# Side-chain replacements in a nanobody against ion-translocating oxidoreductase complex subunit G

Our target was ion-translocating oxidoreductase complex subunit G, from Pseudomonadota.

Target sequence: MLLGLFALVGAVLLATSHQATSQAIAQRLKEDLLGSLAMVIPEKLYDNDLVRDSYGFKLKSGDERIIYPAAKKGRLSALAYQVTGQGYGGSILVLIGIDSKGQVLGVRVLQHAETPGLGDKIEVARSKWVLGFNGLSLGNPPAEKWAVKKDGGRFDQFSGATITPRAVVLAVRKGLEFFEHNRLKLLNRQSEAGS

Starting nanobody, numbered sequentially along the chain: DVQLVESGGGLVQAGGSLRLSCAASGFTISSSNVYWGRQAPGKGREWVSGIGKVLGITAYASSVKGRFTISRDNAKNTLYLQMNNLKPEDTALYYCAKEDPDSIVFDLYWGQGTQVTVSS

Co-folded model of the target and the binder:
Amino acid sequence: MLLGLFALVGAVLLATSHQATSQAIAQRLKEDLLGSLAMVIPEKLYDNDLVRDSYGFKLKSGDERIIYPAAKKGRLSALAYQVTGQGYGGSILVLIGIDSKGQVLGVRVLQHAETPGLGDKIEVARSKWVLGFNGLSLGNPPAEKWAVKKDGGRFDQFSGATITPRAVVLAVRKGLEFFEHNRLKLLNRQSEAGS
Amino acid sequence: DVQLVESGGGLVQAGGSLRLSCAASGFTISSSNVYWGRQAPGKGREWVSGIGKVLGITAYASSVKGRFTISRDNAKNTLYLQMNNLKPEDTALYYCAKEDPDSIVFDLYWGQGTQVTVSS
Repeated sequence: MLLGLFALVGAVLLATSHQATSQAIAQRLKEDLLGSLAMVIPEKLYDNDLVRDSYGFKLKSGDERIIYPAAKKGRLSALAYQVTGQGYGGSILVLIGIDSKGQVLGVRVLQHAETPGLGDKIEVARSKWVLGFNGLSLGNPPAEKWAVKKDGGRFDQFSGATITPRAVVLAVRKGLEFFEHNRLKLLNRQSEAGS
Repeated sequence: DVQLVESGGGLVQAGGSLRLSCAASGFTISSSNVYWGRQAPGKGREWVSGIGKVLGITAYASSVKGRFTISRDNAKNTLYLQMNNLKPEDTALYYCAKEDPDSIVFDLYWGQGTQVTVSS
């Protein structure tokens, strides 16, 4: 009886501590995500909780892309989602904010393994290069110009590092293509009453 | 002054075809995101199809994909919807629309609509 009570009390204390720690970690992760989303969608464009209102979008592959809808007074203003590039050192995870007209509001690299001093200029803290996507769309520049300059496009590569910026440019282009191919579903979902 | 005037609606038997037209004035169709929508009696307006200005990519609601074809004639500044294999469920008032380029939110200019009635 007494040893069983100690075991029960200990299990309750461990479970309670794990639950509280898990809640604190979850809150911290949400705050970090909201901070990243604020870097790609200006906060003046929305009044909703982008994380709470997020939803899964089924791709033809069967995979799911998480869409973060930004709305003002119940009307969609922008979307954010992640795309992946193939860098020199591995996958590059890119967050894109796109307005309802298909224009880039912001681009941020969330994660990469590119070489310091060479490919890490894709980070906004290292270089303003990623800000050069702001205001662009598939039609501006024209589709064939969505490449680095070495490949005949408009975007600078870095001295000694062409693979890294090429990967980010391609990832952003694919993110814009995703929007344009799915425009009807993405925009219609938010134009319904109550959405 | 933006105007969108739909035409080509009417009564048709199930399995039949219709071609809707939307004559545009006050803007250039080739430089706009343009759409067809419809509203069945007692229901809200729903999206049918669209053409994006950037790459000319067409998109369709799942309920009409494979049966409806959106197109445009830039010389006539006109948007079309070819509707084949029509079903009674397709009965609705059909509207064309253009995206409001100046709104910070997704918003549309709508036409007056043309009635399509599909008998069984």

Every structure and binding outcome here was predicted by computation, and none was measured.

## 1. N33Q and L108F

The first step, N33Q with L108F, gave a predicted improvement on the starting design. In CDR1, Asn33 had only grazed the target's Arg183, whereas the longer glutamine lay against it and formed a hydrogen bond. In CDR3, Leu108 had lacked a steady partner, and phenylalanine reached target Leu187. Either replacement could have been responsible, and both were carried forward.

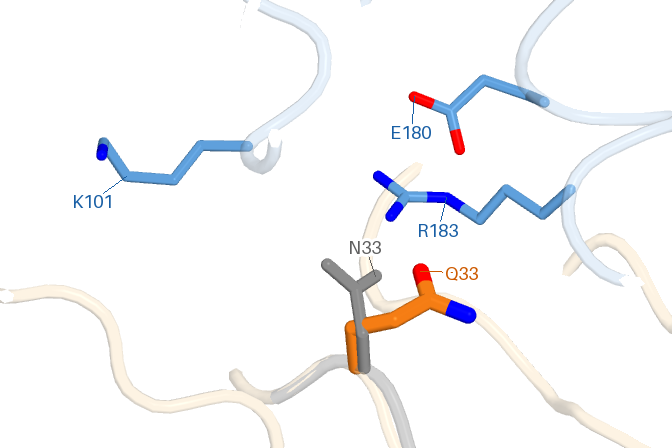
N33Q beside target Lys101, Glu180 and Arg183, with the old side chain gray, the new one orange and target residues blue. In every panel, a dashed line is a polar contact in that particular model; the text follows the consensus of the predictions, so the two can differ.

## 2. F106I

Variant F106I was predicted to behave much like the best design so far, which stayed in place. Isoleucine gave up the ring's packing against target Ser77 and Phe179, but kept the backbone hydrogen bond with Leu76, added one to Arg75, and still rested on Leu76, Ser100 and Leu187. Apparently a smaller hydrophobic residue could serve here.

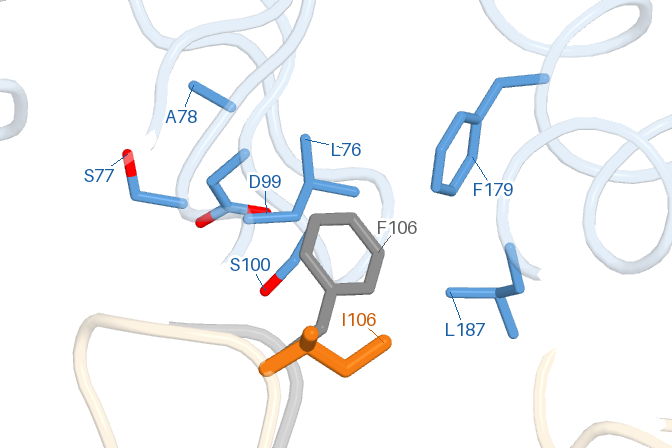
F106I among target Leu76, Ser77, Ser100, Phe179 and Leu187.

## 3. V54H and E99N

After V54H and E99N, predicted binding deteriorated sharply. Binder Val54 had rested on target Leu138, and binder Glu99 had formed a salt bridge with target Arg183. The variant could not be placed reliably, so we had no new contacts to read. Losing the charge was a plausible cause, although the replacements were not separated.

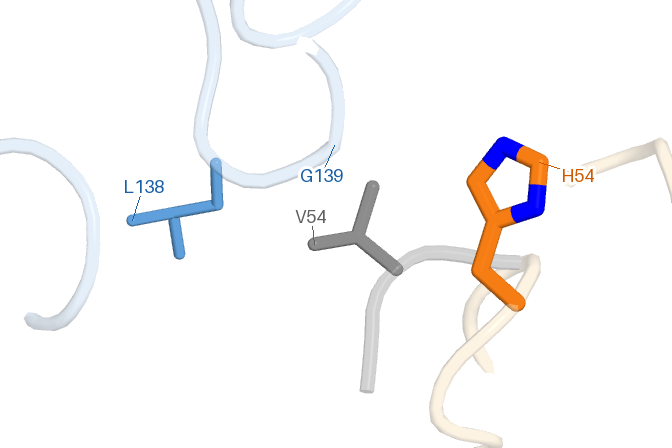
V54H near target Leu138 and Gly139, with the variant laid onto the earlier design's pose.

## 4. D107Y

The replacement D107Y was a predicted regression from the best design so far. Binder Asp107 had made a salt bridge with target Arg75, and tyrosine merely leaned on that arginine. Next door, binder Phe106 lost its packing with target Ser77. A ring seemed a poor substitute for a polar interaction.

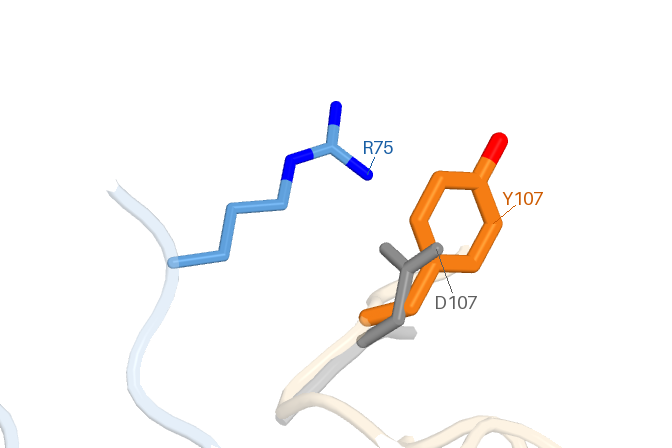
D107Y beside target Arg75.

## 5. D107Q

Variant D107Q was modelled as equivalent to the best design so far, so aspartate stayed. Glutamine turned the salt bridge with target Arg75 into a hydrogen bond. The packing on target Ser77 was lost here too, while binder Trp47 gained target Leu184. Set beside tyrosine, this suggested that a polar bond to the arginine mattered more than a full charge.

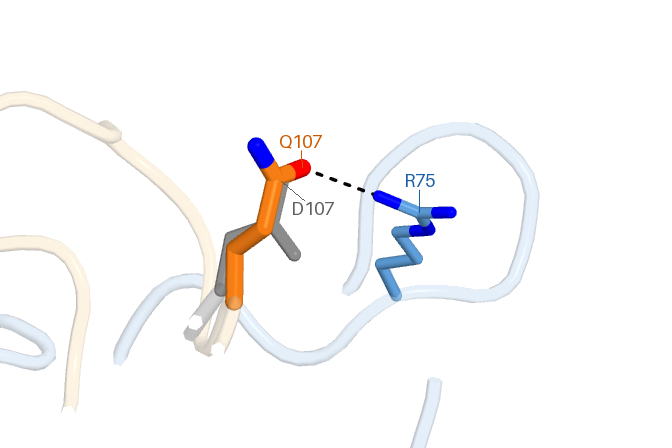
D107Q beside target Arg75.

## 6. G50S and F108Q

Computed binding fell steeply after G50S and F108Q, and no dependable pose emerged. Binder Gly50 had just brushed target Leu184, while binder Phe108 had covered target Leu187. Serine may have crowded a tight spot, or polar glutamine may have suited the leucine poorly. We could not tell which.

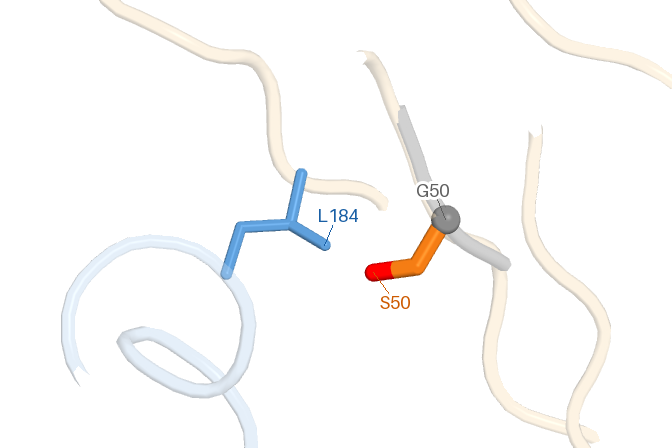
G50S near target Leu184, with the variant superimposed on the earlier design's pose.

## 7. F106P

With F106P, the prediction was a large regression, and the binder's position became uncertain. Phenylalanine had sat among target Leu76, Ser77, Ser100, Phe179 and Leu187, with its backbone bonded to that of Leu76. Proline lacks an amide hydrogen and constrains the chain, so it probably disturbed both the backbone pairing and the packing.

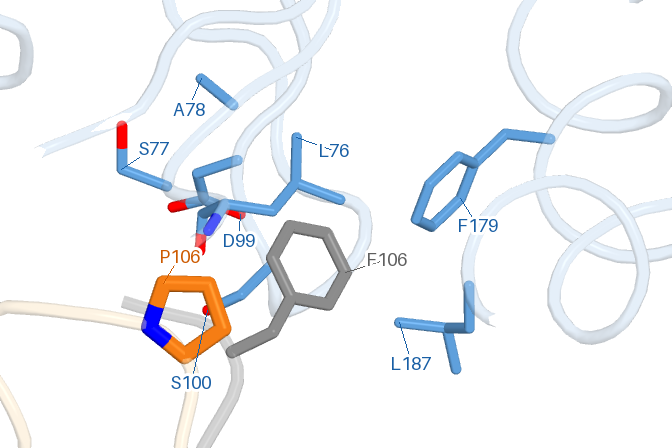
F106P laid onto the earlier design's pose, among target Leu76, Ser77, Ser100, Phe179 and Leu187.

## 8. V54A

Variant V54A came out level with the best design so far in predicted binding and was not kept. Valine had touched target Leu138, and the shorter alanine made no lasting contact. That piece of CDR2 packing therefore seemed to contribute little.

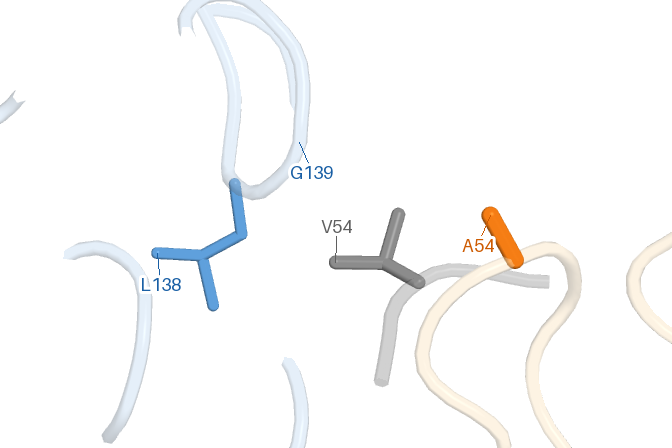
V54A near target Leu138 and Gly139.

## 9. S103E and V105Y

Following S103E and V105Y, modelled binding deteriorated greatly. Binder Ser103 had made a backbone hydrogen bond to target Lys101, but glutamate found no steady partner. Binder Val105 had lain across target Arg75, Leu76 and Ser77, and tyrosine kept only Arg75. Farther away, binder Tyr35 lost its hydrogen bond to target Arg183. Together, the replacements may have unsettled CDR3 along the target strand.

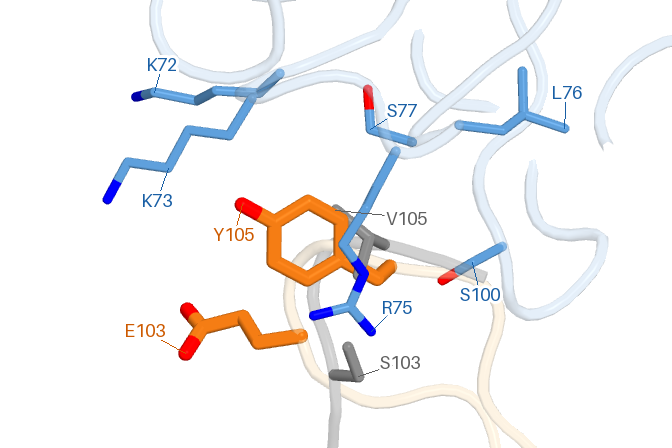
V105Y and S103E with target Arg75, Leu76, Ser77 and Ser100.

## 10. A59F

The step to A59F brought a computed regression. Alanine had packed against target Leu184, and phenylalanine extended that to Glu180, His181 and Arg183, while binder Ile57 lost its contact with target Glu180. The ring may have displaced its neighbour, but the contacts did not clearly explain the result. Touching more of the helix was not enough.

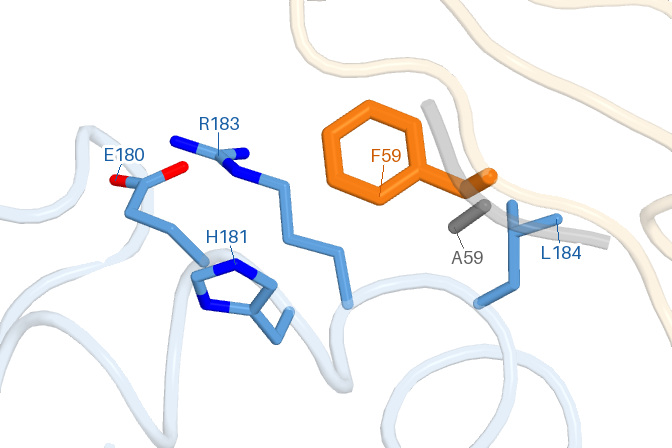
A59F beside target Glu180, His181, Arg183 and Leu184.

## 11. V54W

Variant V54W was expected to bind about as well as the best design so far, so valine remained. Tryptophan settled on target Gly139 in place of Leu138. With both alanine and tryptophan tolerated, this position appeared to care little about size.

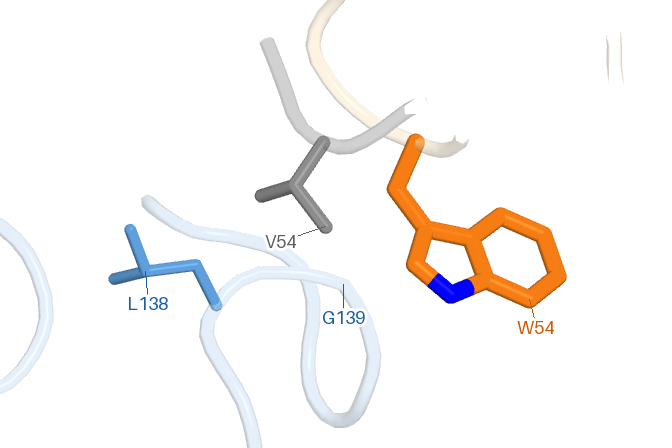
V54W near target Leu138 and Gly139.

## 12. I104T

Predicted binding remained comparable after I104T, which was not carried forward. Isoleucine had only skimmed target Lys72 and Ser77, and threonine was just as loosely associated with target Leu45, Ser77 and Lys101. There was presumably little hydrophobic packing to lose.

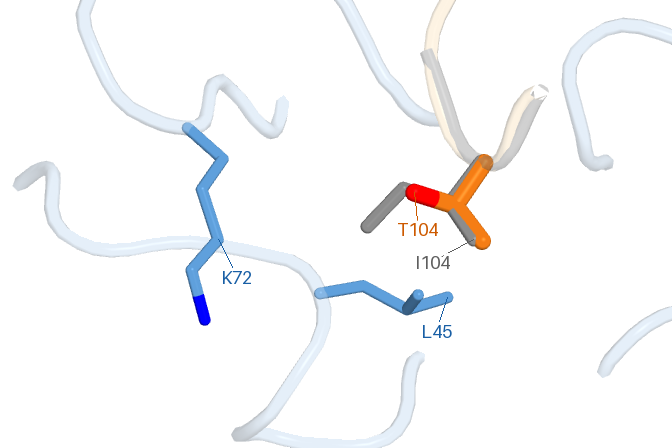
I104T near target Leu45 and Lys72.

## 13. V54T and L55K

The pair V54T and L55K produced a large predicted regression, with no trustworthy placement of the binder. Valine had rested on target Leu138, and leucine had lightly touched target Leu138 and Ala143. The earlier tolerance at position 54 cast suspicion on the charged lysine, but it was not tested alone, and such light contacts hardly explained so large a drop.

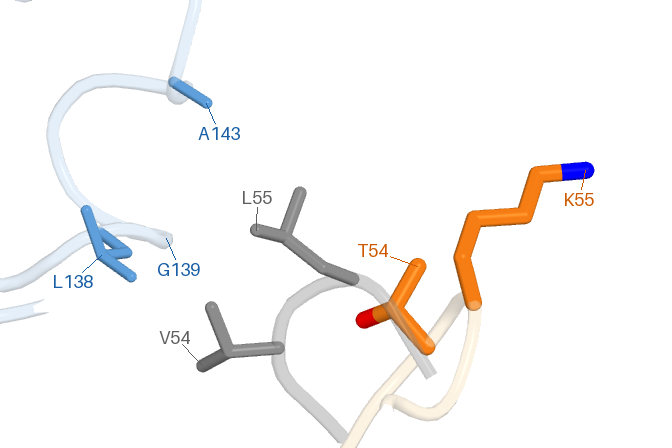
V54T and L55K laid onto the earlier design's pose, near target Leu138, Gly139 and Ala143.

## 14. Q33Y and V54G

The variant with Q33Y and V54G behaved in the prediction as a weaker binder. Tyrosine still packed on target Arg183, but its hydrogen bond went to target Glu180, against which it also lay. Glycine let go of target Leu138, and binder Ile57 came off target Glu180. The switched hydrogen bond or a more flexible CDR2 could have been to blame.

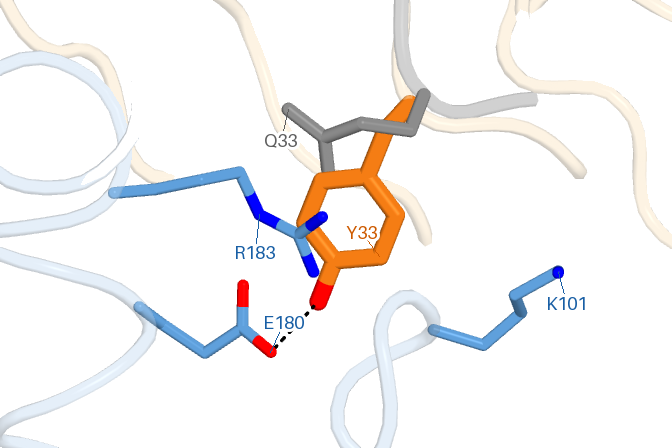
Q33Y beside target Lys101, Glu180 and Arg183.

## 15. G52L

Predicted binding improved after G52L, and this became the best design so far. Glycine had made no steady contact, and leucine itself only brushed target Glu180, His181 and Arg183. Around it, however, binder Val54 and Leu55 gained packing on target Glu180, and binder Trp47 on target Leu184. There were losses too, including the hydrogen bond from binder Tyr35 to target Arg183. Leucine may have acted indirectly, by reseating CDR2 against the helix.

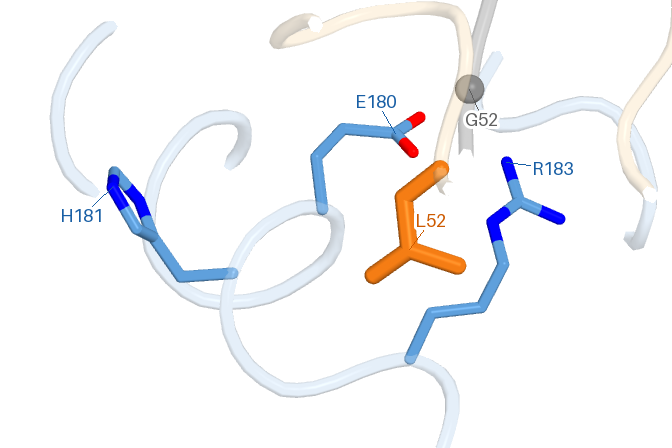
G52L beside target Glu180, His181 and Arg183.

## 16. I104T and F106Y

Combining I104T with F106Y gave a severe computed regression and no reliable pose. Binder Ile104 had been only lightly engaged, whereas binder Phe106 had nestled against target Leu76, Phe179 and Leu187. Threonine had been tolerated in step 12, so burying a tyrosine hydroxyl was the likelier problem, though that earlier design had lacked G52L.

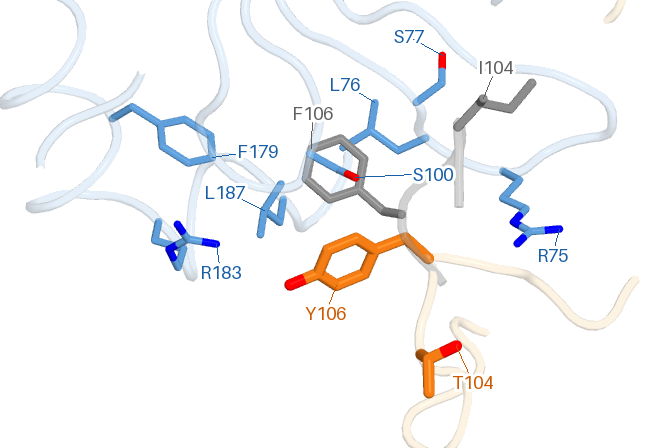
F106Y and I104T overlaid on the earlier design's pose, among target Leu76, Ser77, Ser100, Phe179 and Leu187.

## 17. L55E

Variant L55E was modelled as a compromised binder. Leucine had packed against target Glu180 and His181, and glutamate exchanged that for a hydrogen bond to His181. Binder Glu99 also lost its packing on target Arg183. The new bond probably could not repay the lost packing and the cost of bringing like charges together.

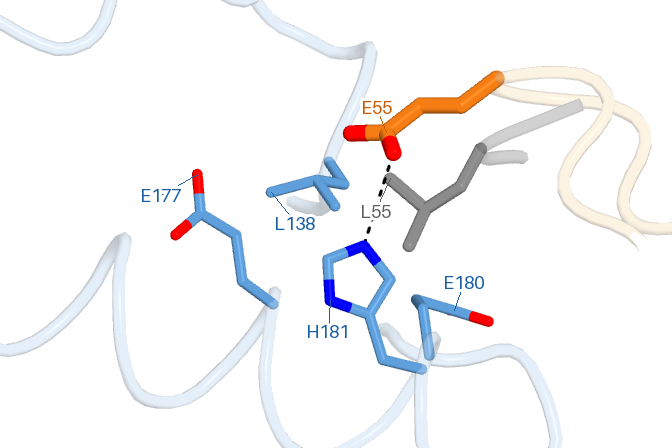
L55E near target Leu138, Glu177, Glu180 and His181.

## 18. G50N and L52H

After G50N and L52H, predicted binding deteriorated. Asparagine packed on target Leu184 and histidine on target Glu180, where their predecessors had made only glancing contact. Meanwhile binder Val54 came off target Glu180, and binder Glu99 lost its packing on target Arg183. Crowding was one possible reading, but neither replacement could be singled out.

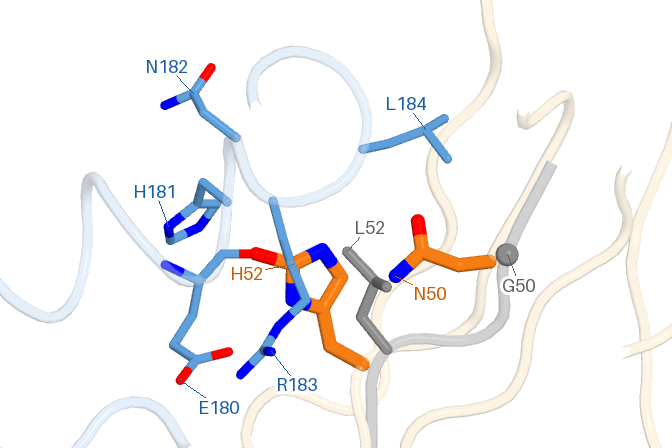
L52H and G50N beside target Glu180, His181, Arg183 and Leu184.

## What the predictions favored

The best design overall came from step 15 and carried N33Q, G52L and L108F. It was predicted to bind far better than the start, with moderate confidence in the modelled interface.

Final sequence: DVQLVESGGGLVQAGGSLRLSCAASGFTISSSQVYWGRQAPGKGREWVSGILKVLGITAYASSVKGRFTISRDNAKNTLYLQMNNLKPEDTALYYCAKEDPDSIVFDFYWGQGTQVTVSS

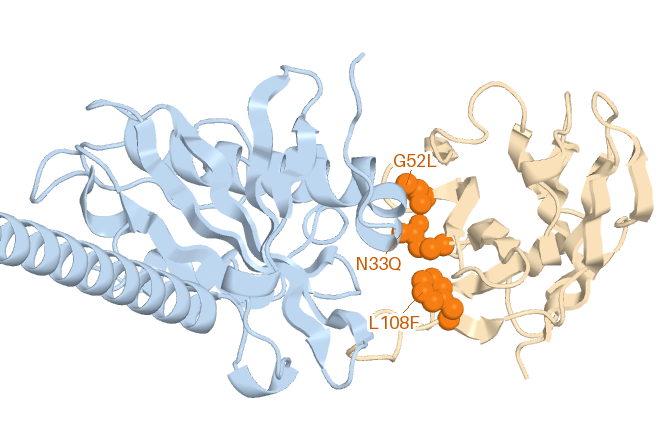
The whole final complex, with the target pale blue, the binder pale orange and side chains that differ from the start as orange spheres.

So what did this target want? Along its strand from Arg75 to Ser77, the predictions favored a closely fitted CDR3: valine at 105, phenylalanine or isoleucine at 106 with its backbone paired to target Leu76, and aspartate or glutamine at 107 bonded to target Arg75.

On the target helix, the favored design met Leu184 and Leu187 with aromatic residues, the binder's Tyr35, Trp47 and Phe108. It paired binder Glu99 with target Arg183 and retained glutamine at 33. In CDR2, leucine was preferred at 52 and 55 and alanine at 59, while position 54, like 104 in CDR3, tolerated the single replacements tried.

The predictions argued against proline at binder position 106, tyrosine at 107, phenylalanine at 59 and glutamate at 55. Less certainly, because the evidence came from paired replacements, they also disfavored enlarging binder Gly50, removing the charge at 99, and placing lysine at 55, glutamate at 103, glutamine at 108 or tyrosine at 33, 105 or 106.